Interviewer: How does a nanobody grip a surface where tyrosine rings, which favor greasy partners, sit among charged groups and exposed backbone that need hydrogen bonds? That is the problem at this site on an oxidoreductase from Betaproteobacteria.

The target sequence is: MPELTPDNLIRYGRLQADASRRYEPAETDDPASGPPDEPDWVVSLSIWLKARDTLRTRRHPVAILLEPDAEPSDLLENGSRTIDATGIAFIAVNFPTYTDGRGYSIAQILRTHYGWRGELRAVGDVLIDTIHYQARCGFDSFAVKPGHDPVKALHALKTFSHHYQQGYMKPVEPELAGA

The starting nanobody is: EVQLVESGGGLVQPGGSLRLSCAASGRTFDIILMAWYRQAPGKGRELVAGILLESNTKYADSVKGRFTISRDNAKNTLYLQMNSLRPEDTAVYYCAAAFDLSGSLNIFAEEAFDYWGQGTLVTVSS

Predicted starting complex, target first:
């Protein structure tokens, strides 16, 4: 039995185990073969681009991992302005450090320019403080970094989502700076 | 439109302490990133400390262990507690804020901040 991961994935308003697995082919493997047809496989963008005609026919869709230097327009096909979601379980975007801001731009582009309506997952250096802005950018699931408290992160996210579902935060009365 | 007003600067002897405040006003909804920068005479502006929301902080090596950044989001106020001050800490200290973390290799880079205060002078001298 493979070892279960801790309950560090926030998805659908609750914590759950992150069962996802990265497909990392050996140099001698044909990467276009892809992972076994089983749930929870995550492929790199480059493998998706090489193998997507085959990967889309699987019983179990794969997820695609985007690194912060990825070009999200590479997911567009045949002159379309929107992503073909066929065979894609979710898109994950890696935050290698919380100070790297490129993943926020990728998420915004996927949601607002390329019509991605599926699950969008933040992975890597995902912290209580990053989840608020990640949610604003269109992320809807969050793999909380090991060593951080995912229960506190879920609670903070629920508080944030409730406020924004009701419109806007009330302005804080300014402390007038001298006029 | 966001306005940032620093206060708390002044003259202090080496080894002393000061606490800087930065009051944010106007459209303060969604300020997510705040920082203190400083500029000594004849030098470029440099990051002193930054804070993402209330807890994820970054410090320049030269101030680590002596300075503490903190933020009160309910009051829209940023603080810098400066202890064990040295003459090389003499500078104009600027408060900076950003709504948007997108697109930068480093969210604390100077280019990430769109809103700046006018600065408060800190002089460390006898």
């Amino acid at each position: 039995m493979p070892e279960l991961t801790p309950d560090n994935l926030i998805r659908y308003g609750r914590l759950q185990a992150d069962a996802s697995r990265r497909y990392e082919p050996a140099e001698t493997d044909d990467p276009a073969s892809g992972p076994p047809d089983e749930p929870d496989w995550v492929v790199s963008l480059s493998i998706w681009l090489k193998a997507r005609d085959t990967l889309r026919t699987r019983r179990h869709p794969v997820a695609i991992l985007l690194e912060p230097d990825a070009e999200p327009s590479d997911l567009l096909e045949n002159g379309s302005r929107t992503i073909d979601a066929t065979g894609i379980a979710f898109i994950a975007v890696n935050f290698p450090t919380y100070t790297d801001g490129r993943g926020y731009s990728i998420a915004q582009i996927l949601r607002t320019h390329y019509g991605w309506r599926g699950e969008l997952r933040a992975v890597g250096d995902v912290l209580i403080d990053t989840i608020h802005y990640q949610a604003r950018c269109g992320f809807d699931s969050f793999a909380v970094k090991p060593g951080h408290d995912p229960v506190k992160a879920l609670h903070a996210l629920k508080t944030f989502s409730h406020h924004y579902q009701q419109g806007y935060m009330k302005p804080v009365e300014p402390e007038l700076a001298g006029a | 439109e966001v306005q940032l007003v620093e206060s708390g600067g002044g003259l202090v002897q080496p080894g002393g302490s000061l606490r800087l405040s930065c009051a944010a006003s106007g459209r303060t909804f969604d300020i997510i990133l705040m920082a203190w920068y400083r500029q000594a005479p004849g030098k470029g502006r440099e990051l002193v400390a930054g804070i993402l929301l209330e807890s994820n902080t970054k410090y320049a090596d030269s101030v680590k262990g002596r300075f503490t950044i903190s933020r009160d989001n309910a009051k829209n106020t940023l603080y810098l507690q400066m202890n064990s001050l040295r003459p090389e800490d003499t500078a104009v200290y600027y408060c900076a804020a950003a709504f948007d973390l997108s697109g930068s290799l480093n969210i604390f880079a100077e280019e990430a901040f769109d809103y700046w205060g006018q600065g408060t002078l800190v002089t460390v001298s006898s």

Designer: Every structure and binding change here comes from a computational model judging predicted interfaces, with nothing measured. Numbering runs sequentially along each chain rather than following an antibody scheme. Each mutant is built on, and compared with, the best design so far, the incumbent.

Interviewer: Take L to S at position 105 in the binder's CDR3, where leucine rests against target R102. Is this mutant worth pursuing for binding?

Designer: Yes, it is predicted to bind better, and becomes the incumbent. Serine still touches R102, while binder D100 gains a salt bridge to target R136 and binder G103 loses hydrogen bonds. A small polar residue may suit the charged neighbor and let the loop resettle.

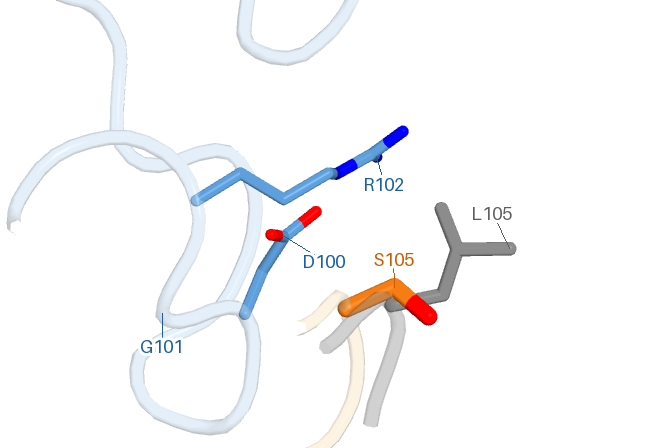
L to S at position 105 beside target D100, G101 and R102, with the old side chain gray, the new one orange and target residues blue. Dashes in these pictures mark polar contacts in a single prediction; the discussion ignores those that don't recur across predictions.

Interviewer: In CDR3, L101 lies against target Y104 and Y133, and its backbone hydrogen-bonds to Y133. What does L to P at position 101 do to affinity?

Designer: It reduces predicted affinity. Proline touches both rings but loses the hydrogen bond, plausibly because it lacks an amide hydrogen and constrains the backbone.

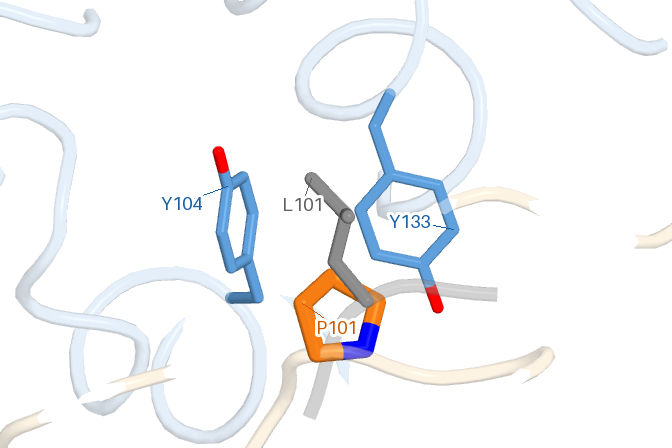
L to P at position 101, with target Y104 and Y133.

Interviewer: Consider S to D at position 55 in CDR2 with S to T at position 102 in CDR3. S55 hydrogen-bonds to target D129, and S102 grazes target G101 and Y104. Can the pair be regarded as beneficial?

Designer: No, the model finds it detrimental. T102 gains contacts with target Y104, S105 and Y133, but D55 bonds to D129 only through backbone, and binder E54 sits near that same acid. Charge repulsion is a plausible cause, though neither mutation is tested alone.

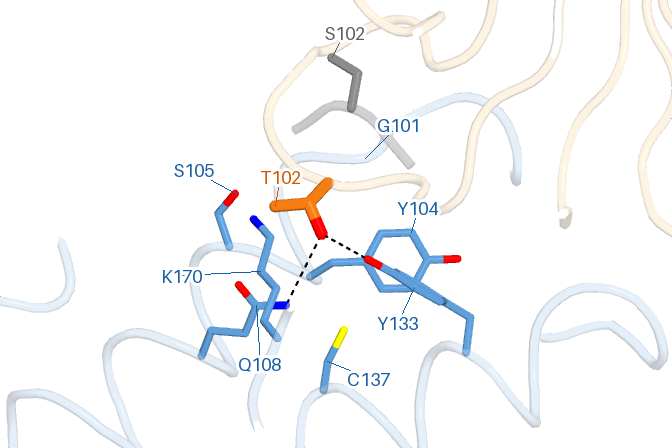
S to T at position 102 near target Y104, S105 and Y133, with the old binder laid onto the new pose.

Interviewer: Now combine L to W at position 101 with S to Q at position 104. The leucine contacts target Y104 and Y133, while CDR3's S104 pairs backbone to backbone with target G101 and R102. Positive, negative or null for affinity?

Designer: Strongly negative, by prediction. Both new residues keep those contacts, but binder D100 loses its salt bridge. The added bulk may displace the loop, although I cannot divide the blame.

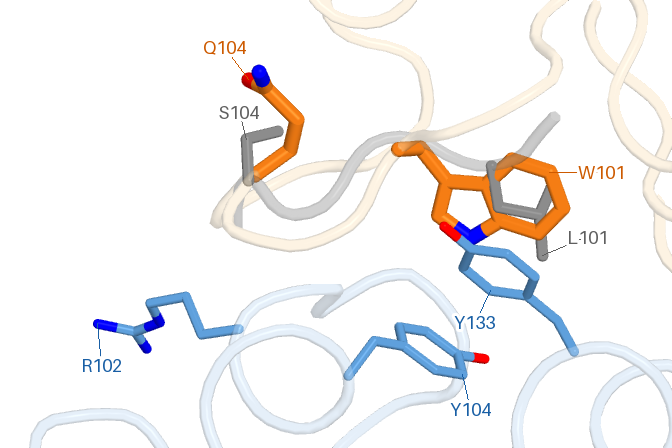
S to Q at position 104 and L to W at position 101, with target R102, Y104 and Y133.

Interviewer: Suppose L to W at position 101 comes instead with N to V at position 56. In CDR2, N56 touches target Y98 and hydrogen-bonds to target D129. Is that better, worse or the same as the incumbent?

Designer: Far worse in the model. Valine keeps touching D129 but loses the bond, tryptophan reaches target Q108 and C137, and binder L52 loses its packing. Either mutation could be responsible, though both tryptophan mutants fare badly.

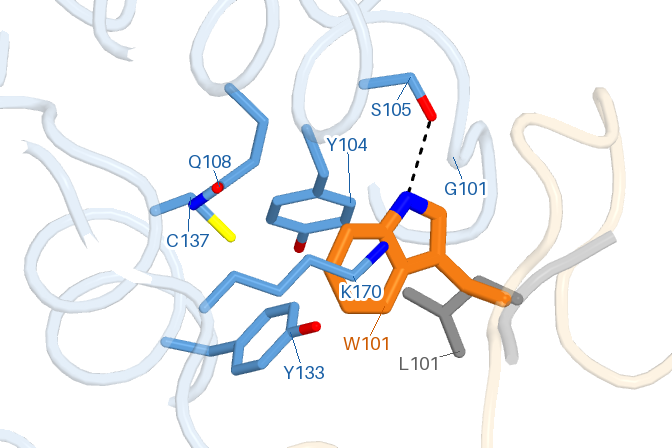
L to W at position 101 near target Y104, Q108, Y133 and C137, with the old binder laid onto the new pose.

Interviewer: CDR2's L52 sits against target Y98 and D129. Briefly: L to I at position 52 and binding?

Designer: It sharply impairs predicted binding. Isoleucine keeps Y98 but loses D129, and binder N56 comes away from Y98. With size unchanged, branching nearer the backbone probably spoils the fit.

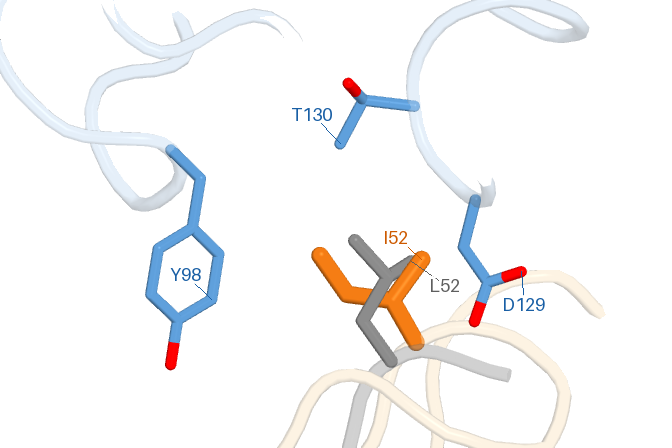
L to I at position 52, with target Y98, D129 and T130.

Interviewer: At the same leucine, is L to F at position 52 worth pursuing?

Designer: No, it is expected to bind worse. The ring touches target Y98, T130 and Y133, but both it and binder L53 lose contact with target D129. It may be too large to let CDR2 sit closely.

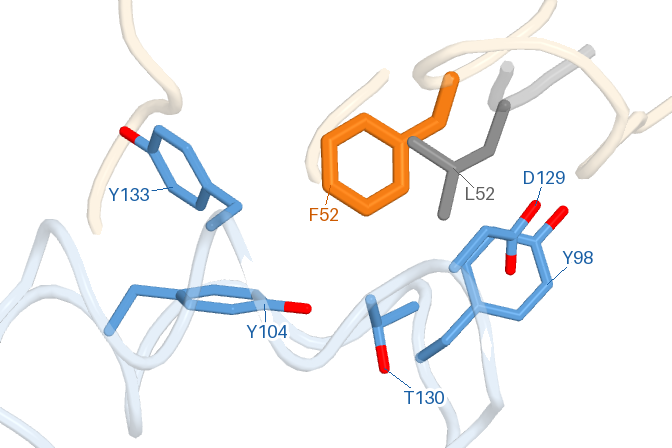
L to F at position 52, with target Y98, D129, T130 and Y133.

Interviewer: CDR3's I107 nestles against target Y98 and T99, and pairs with the backbone of T99. What does I to V at position 107 do to affinity?

Designer: It greatly reduces computed affinity. Valine preserves the T99 contacts but no longer reaches Y98, suggesting that one extra carbon supplies important packing.

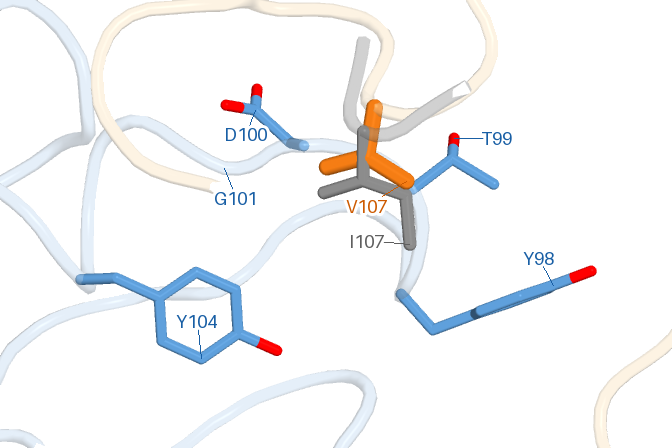
I to V at position 107, with target Y98 and T99.

Interviewer: Can I to L at position 107, keeping the original size beside those residues, be regarded as beneficial?

Designer: No, it is predicted to be highly detrimental. The model cannot place this mutant reliably, so there are no contacts to interpret. I can only infer that shape matters as well as size.

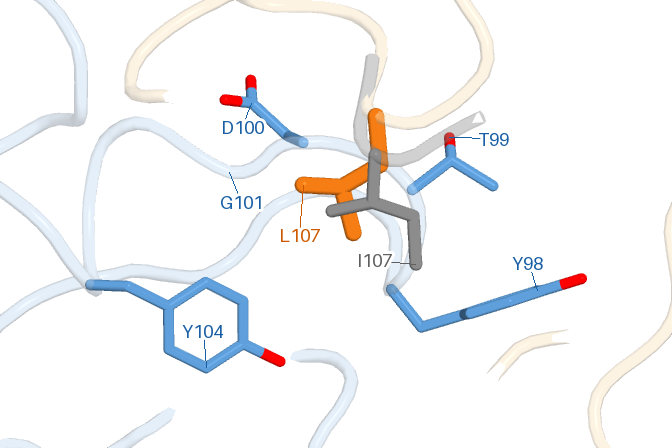
I to L at position 107, with target Y98, T99 and Y104.

Interviewer: The binder's D100, in CDR3, touches target Y133 and makes that salt bridge to target R136. How do you rate D to E at position 100?

Designer: Most likely positive for predicted affinity, and it joins S105 in the incumbent. The longer glutamate still touches Y133, yet the salt bridge disappears. The contacts do not explain the gain.

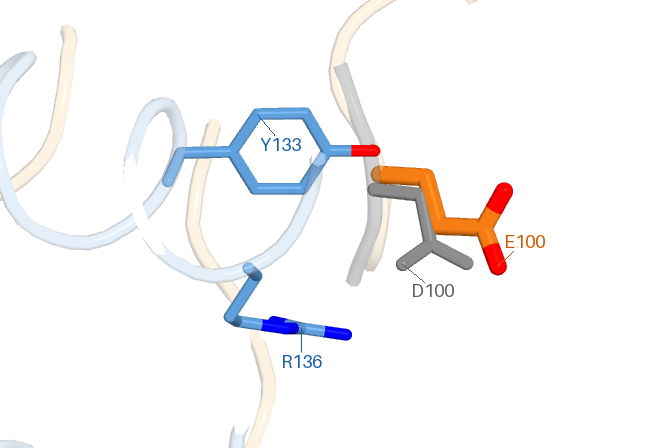
D to E at position 100, with target Y133 and R136.

Interviewer: Next is N to S at position 56 with F to Y at position 108. N56 touches target Y98 and bonds to target D129, while CDR3's F108 leans on target Y98 and T99. Better, worse or the same?

Designer: Better in the model, so both mutations carry forward. The old contacts persist, S56 adds a backbone hydrogen bond to Y98, and Y108 also bonds to Y98, as does the backbone of binder K58. This richer polar network may explain the gain, but neither mutation can claim it alone.

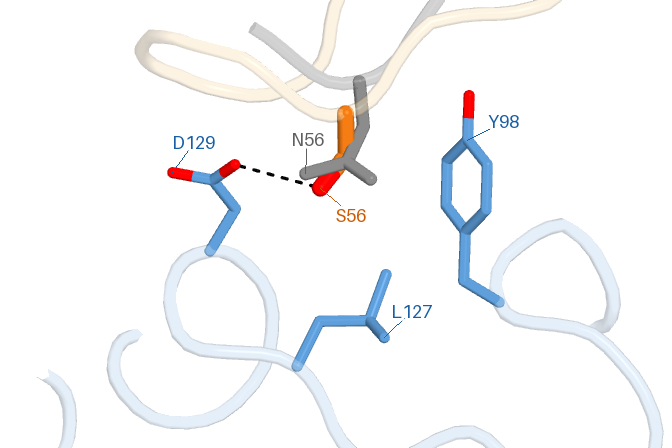
N to S at position 56, with target Y98, L127 and D129.

Interviewer: Binder Y108 now offers target Y98 both a ring and a hydrogen bond. Briefly: Y to I at position 108 and binding?

Designer: It severely impairs modelled binding, and no trustworthy bound arrangement emerges. Presumably isoleucine cannot replace the broad aromatic surface that phenylalanine and tyrosine share.

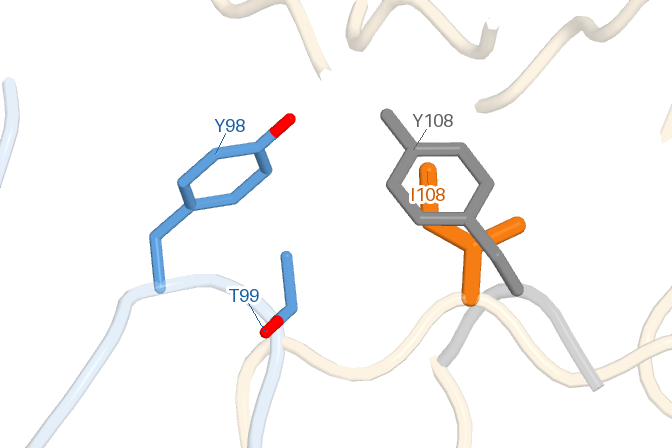
Y to I at position 108 near target Y98 and T99, with the mutant laid onto the earlier design's pose.

Interviewer: Take K to W at position 58 in CDR2 with E to M at position 100. K58 has that backbone bond to target Y98, and E100 touches target Y133. Is this mutant worth pursuing?

Designer: Not for binding, which is predicted to be about unchanged, so the incumbent stays. W58 now meets target T99, and M100 meets target V172. Both positions may be tolerant, or the effects may cancel.

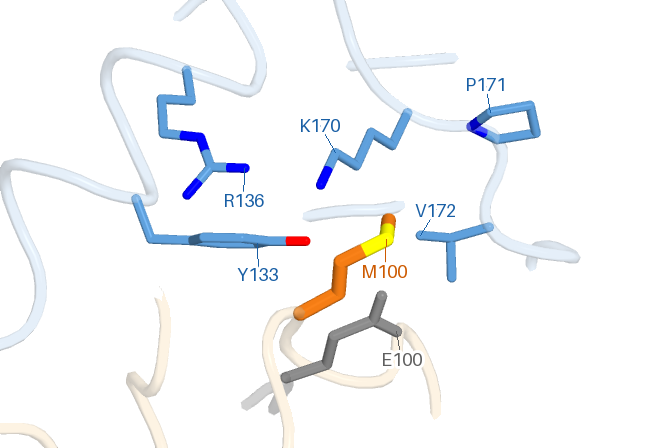
E to M at position 100, with target Y133, R136 and V172.

Interviewer: Return to binder I107, against target Y98 and T99. What does I to N at position 107 do to affinity?

Designer: It lowers predicted affinity steeply. Asparagine keeps the T99 contacts and bonds to the backbone of Y98, but stops packing against that residue. A hydrogen bond seems a poor substitute for isoleucine's nonpolar fit.

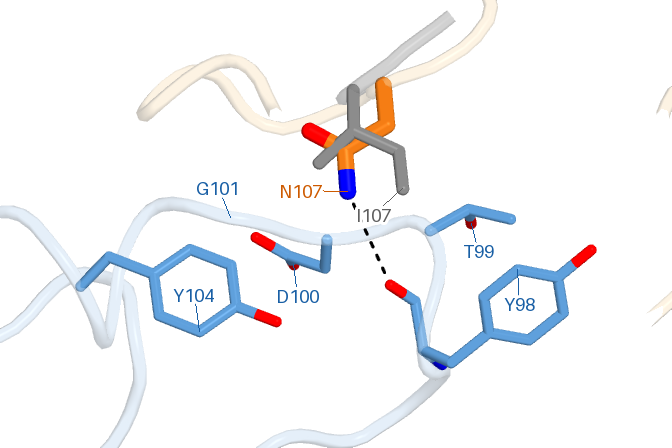
I to N at position 107, with target Y98 and T99.

Interviewer: Consider F to H at position 29 in CDR1 with T to V at position 57 in CDR2. F29 only brushes target Y164, and T57 makes a backbone bond to target Y98. Positive, negative or null?

Designer: Most likely null, by prediction, and neither is kept. H29 makes a backbone bond to Y164, while V57 retains the bond to Y98, which apparently does not need threonine's hydroxyl.

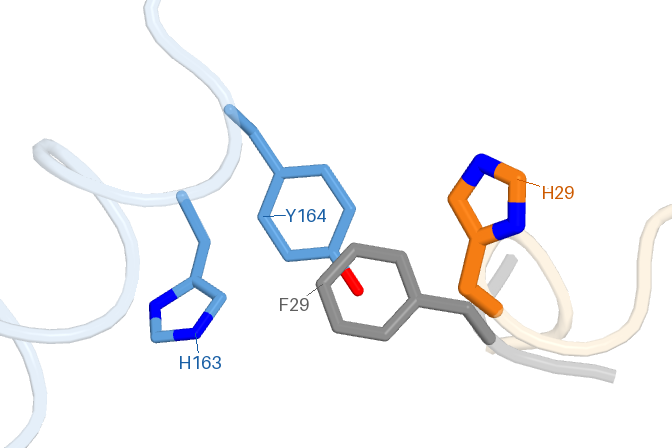
F to H at position 29, with target H163 and Y164.

Interviewer: Binder L101 still contacts target Y104 and Y133. Is L to F at position 101 better, worse or the same as the incumbent?

Designer: Worse, as computed. Phenylalanine touches both tyrosines but loses the backbone bond to Y133, and binder S56 and K58 lose theirs to target Y98. A rigid ring may shift how the whole binder sits.

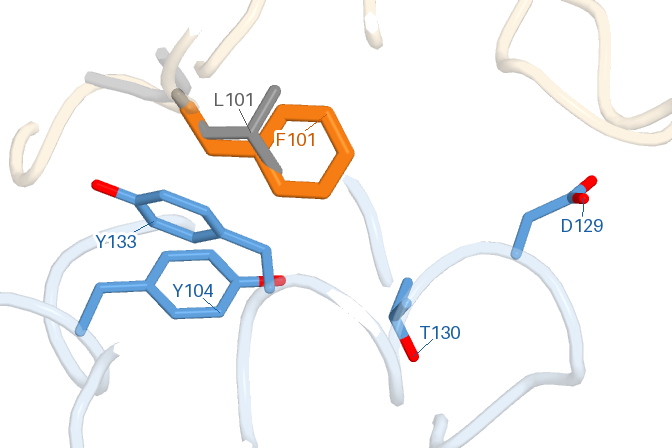
L to F at position 101, with target Y104 and Y133.

Interviewer: Binder L52 now lies against target Y98, D129 and T130. Briefly: L to N at position 52 and binding?

Designer: It badly impairs predicted binding. Asparagine keeps only the D129 contact. Its outline resembles leucine's, so this spot probably needs nonpolar character as well as shape.

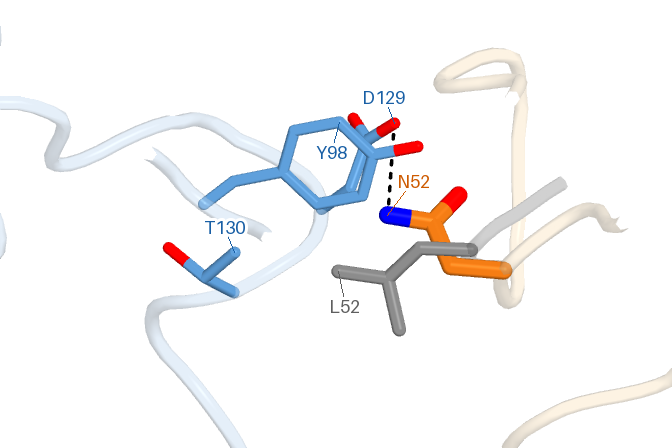
L to N at position 52, with target Y98, D129 and T130.

Interviewer: Pair L to R at position 52, in that same spot, with S to N at position 105, where serine touches target R102. Is that worth pursuing?

Designer: No, it is predicted to bind far worse, with no dependable placement on the target. The other position 52 mutants make arginine the likelier culprit, but its effect is not isolated.

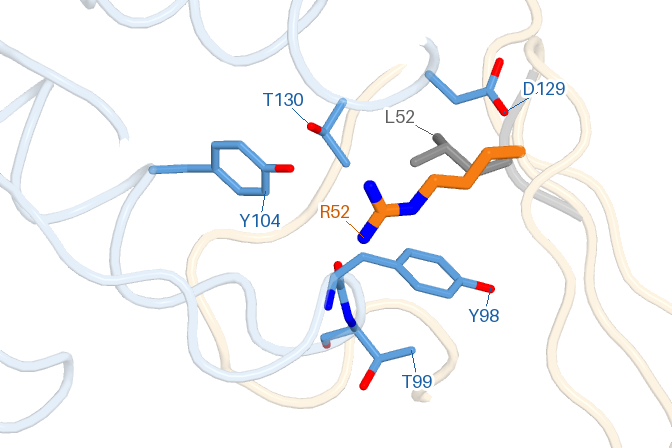
L to R at position 52 near target Y98, D129 and T130, with the mutant laid onto the earlier design's pose.

Interviewer: Which design comes out best overall?

Designer: The one carrying L to S at position 105, D to E at position 100, N to S at position 56 and F to Y at position 108. Its predicted binding is far better than the starting nanobody's, and its interface is modelled with confidence.

Its sequence is: EVQLVESGGGLVQPGGSLRLSCAASGRTFDIILMAWYRQAPGKGRELVAGILLESSTKYADSVKGRFTISRDNAKNTLYLQMNSLRPEDTAVYYCAAAFELSGSSNIYAEEAFDYWGQGTLVTVSS

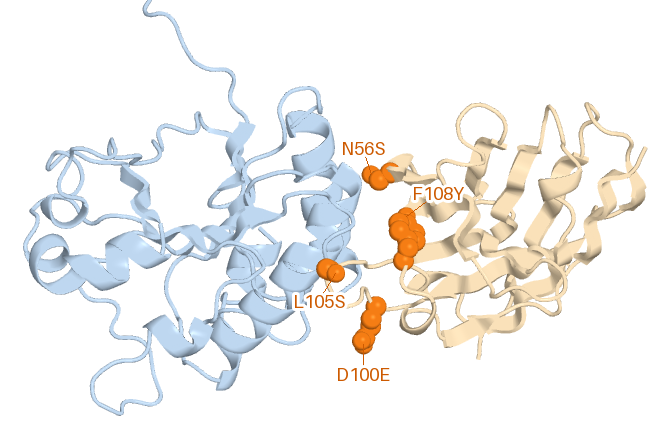
The whole final complex, with the target pale blue, the binder pale orange and side chains that differ from the start as orange spheres.

Interviewer: So what does this target want from a binder?

Designer: The predictions favor closely fitted nonpolar side chains against its tyrosines: binder L52 and I107 at target Y98, and binder L101 at target Y104 and Y133. They also favor an aromatic ring at binder position 108, with tyrosine doing best alongside S56.

Around that core, they favor small polar residues, with binder S55 and S56 bonding to target D129 and binder S105 beside target R102. Glutamate is preferred to aspartate at binder position 100, even without the salt bridge. Backbone pairing holds CDR3 against target T99, G101 and R102, while binder positions 29, 57 and 58 look more forgiving, on the evidence of paired mutations only.

The predictions argue against extra acid near target D129, proline or aromatic rings at binder position 101, and even conservative swaps at binder positions 52 and 107, where moving a single branch is costly.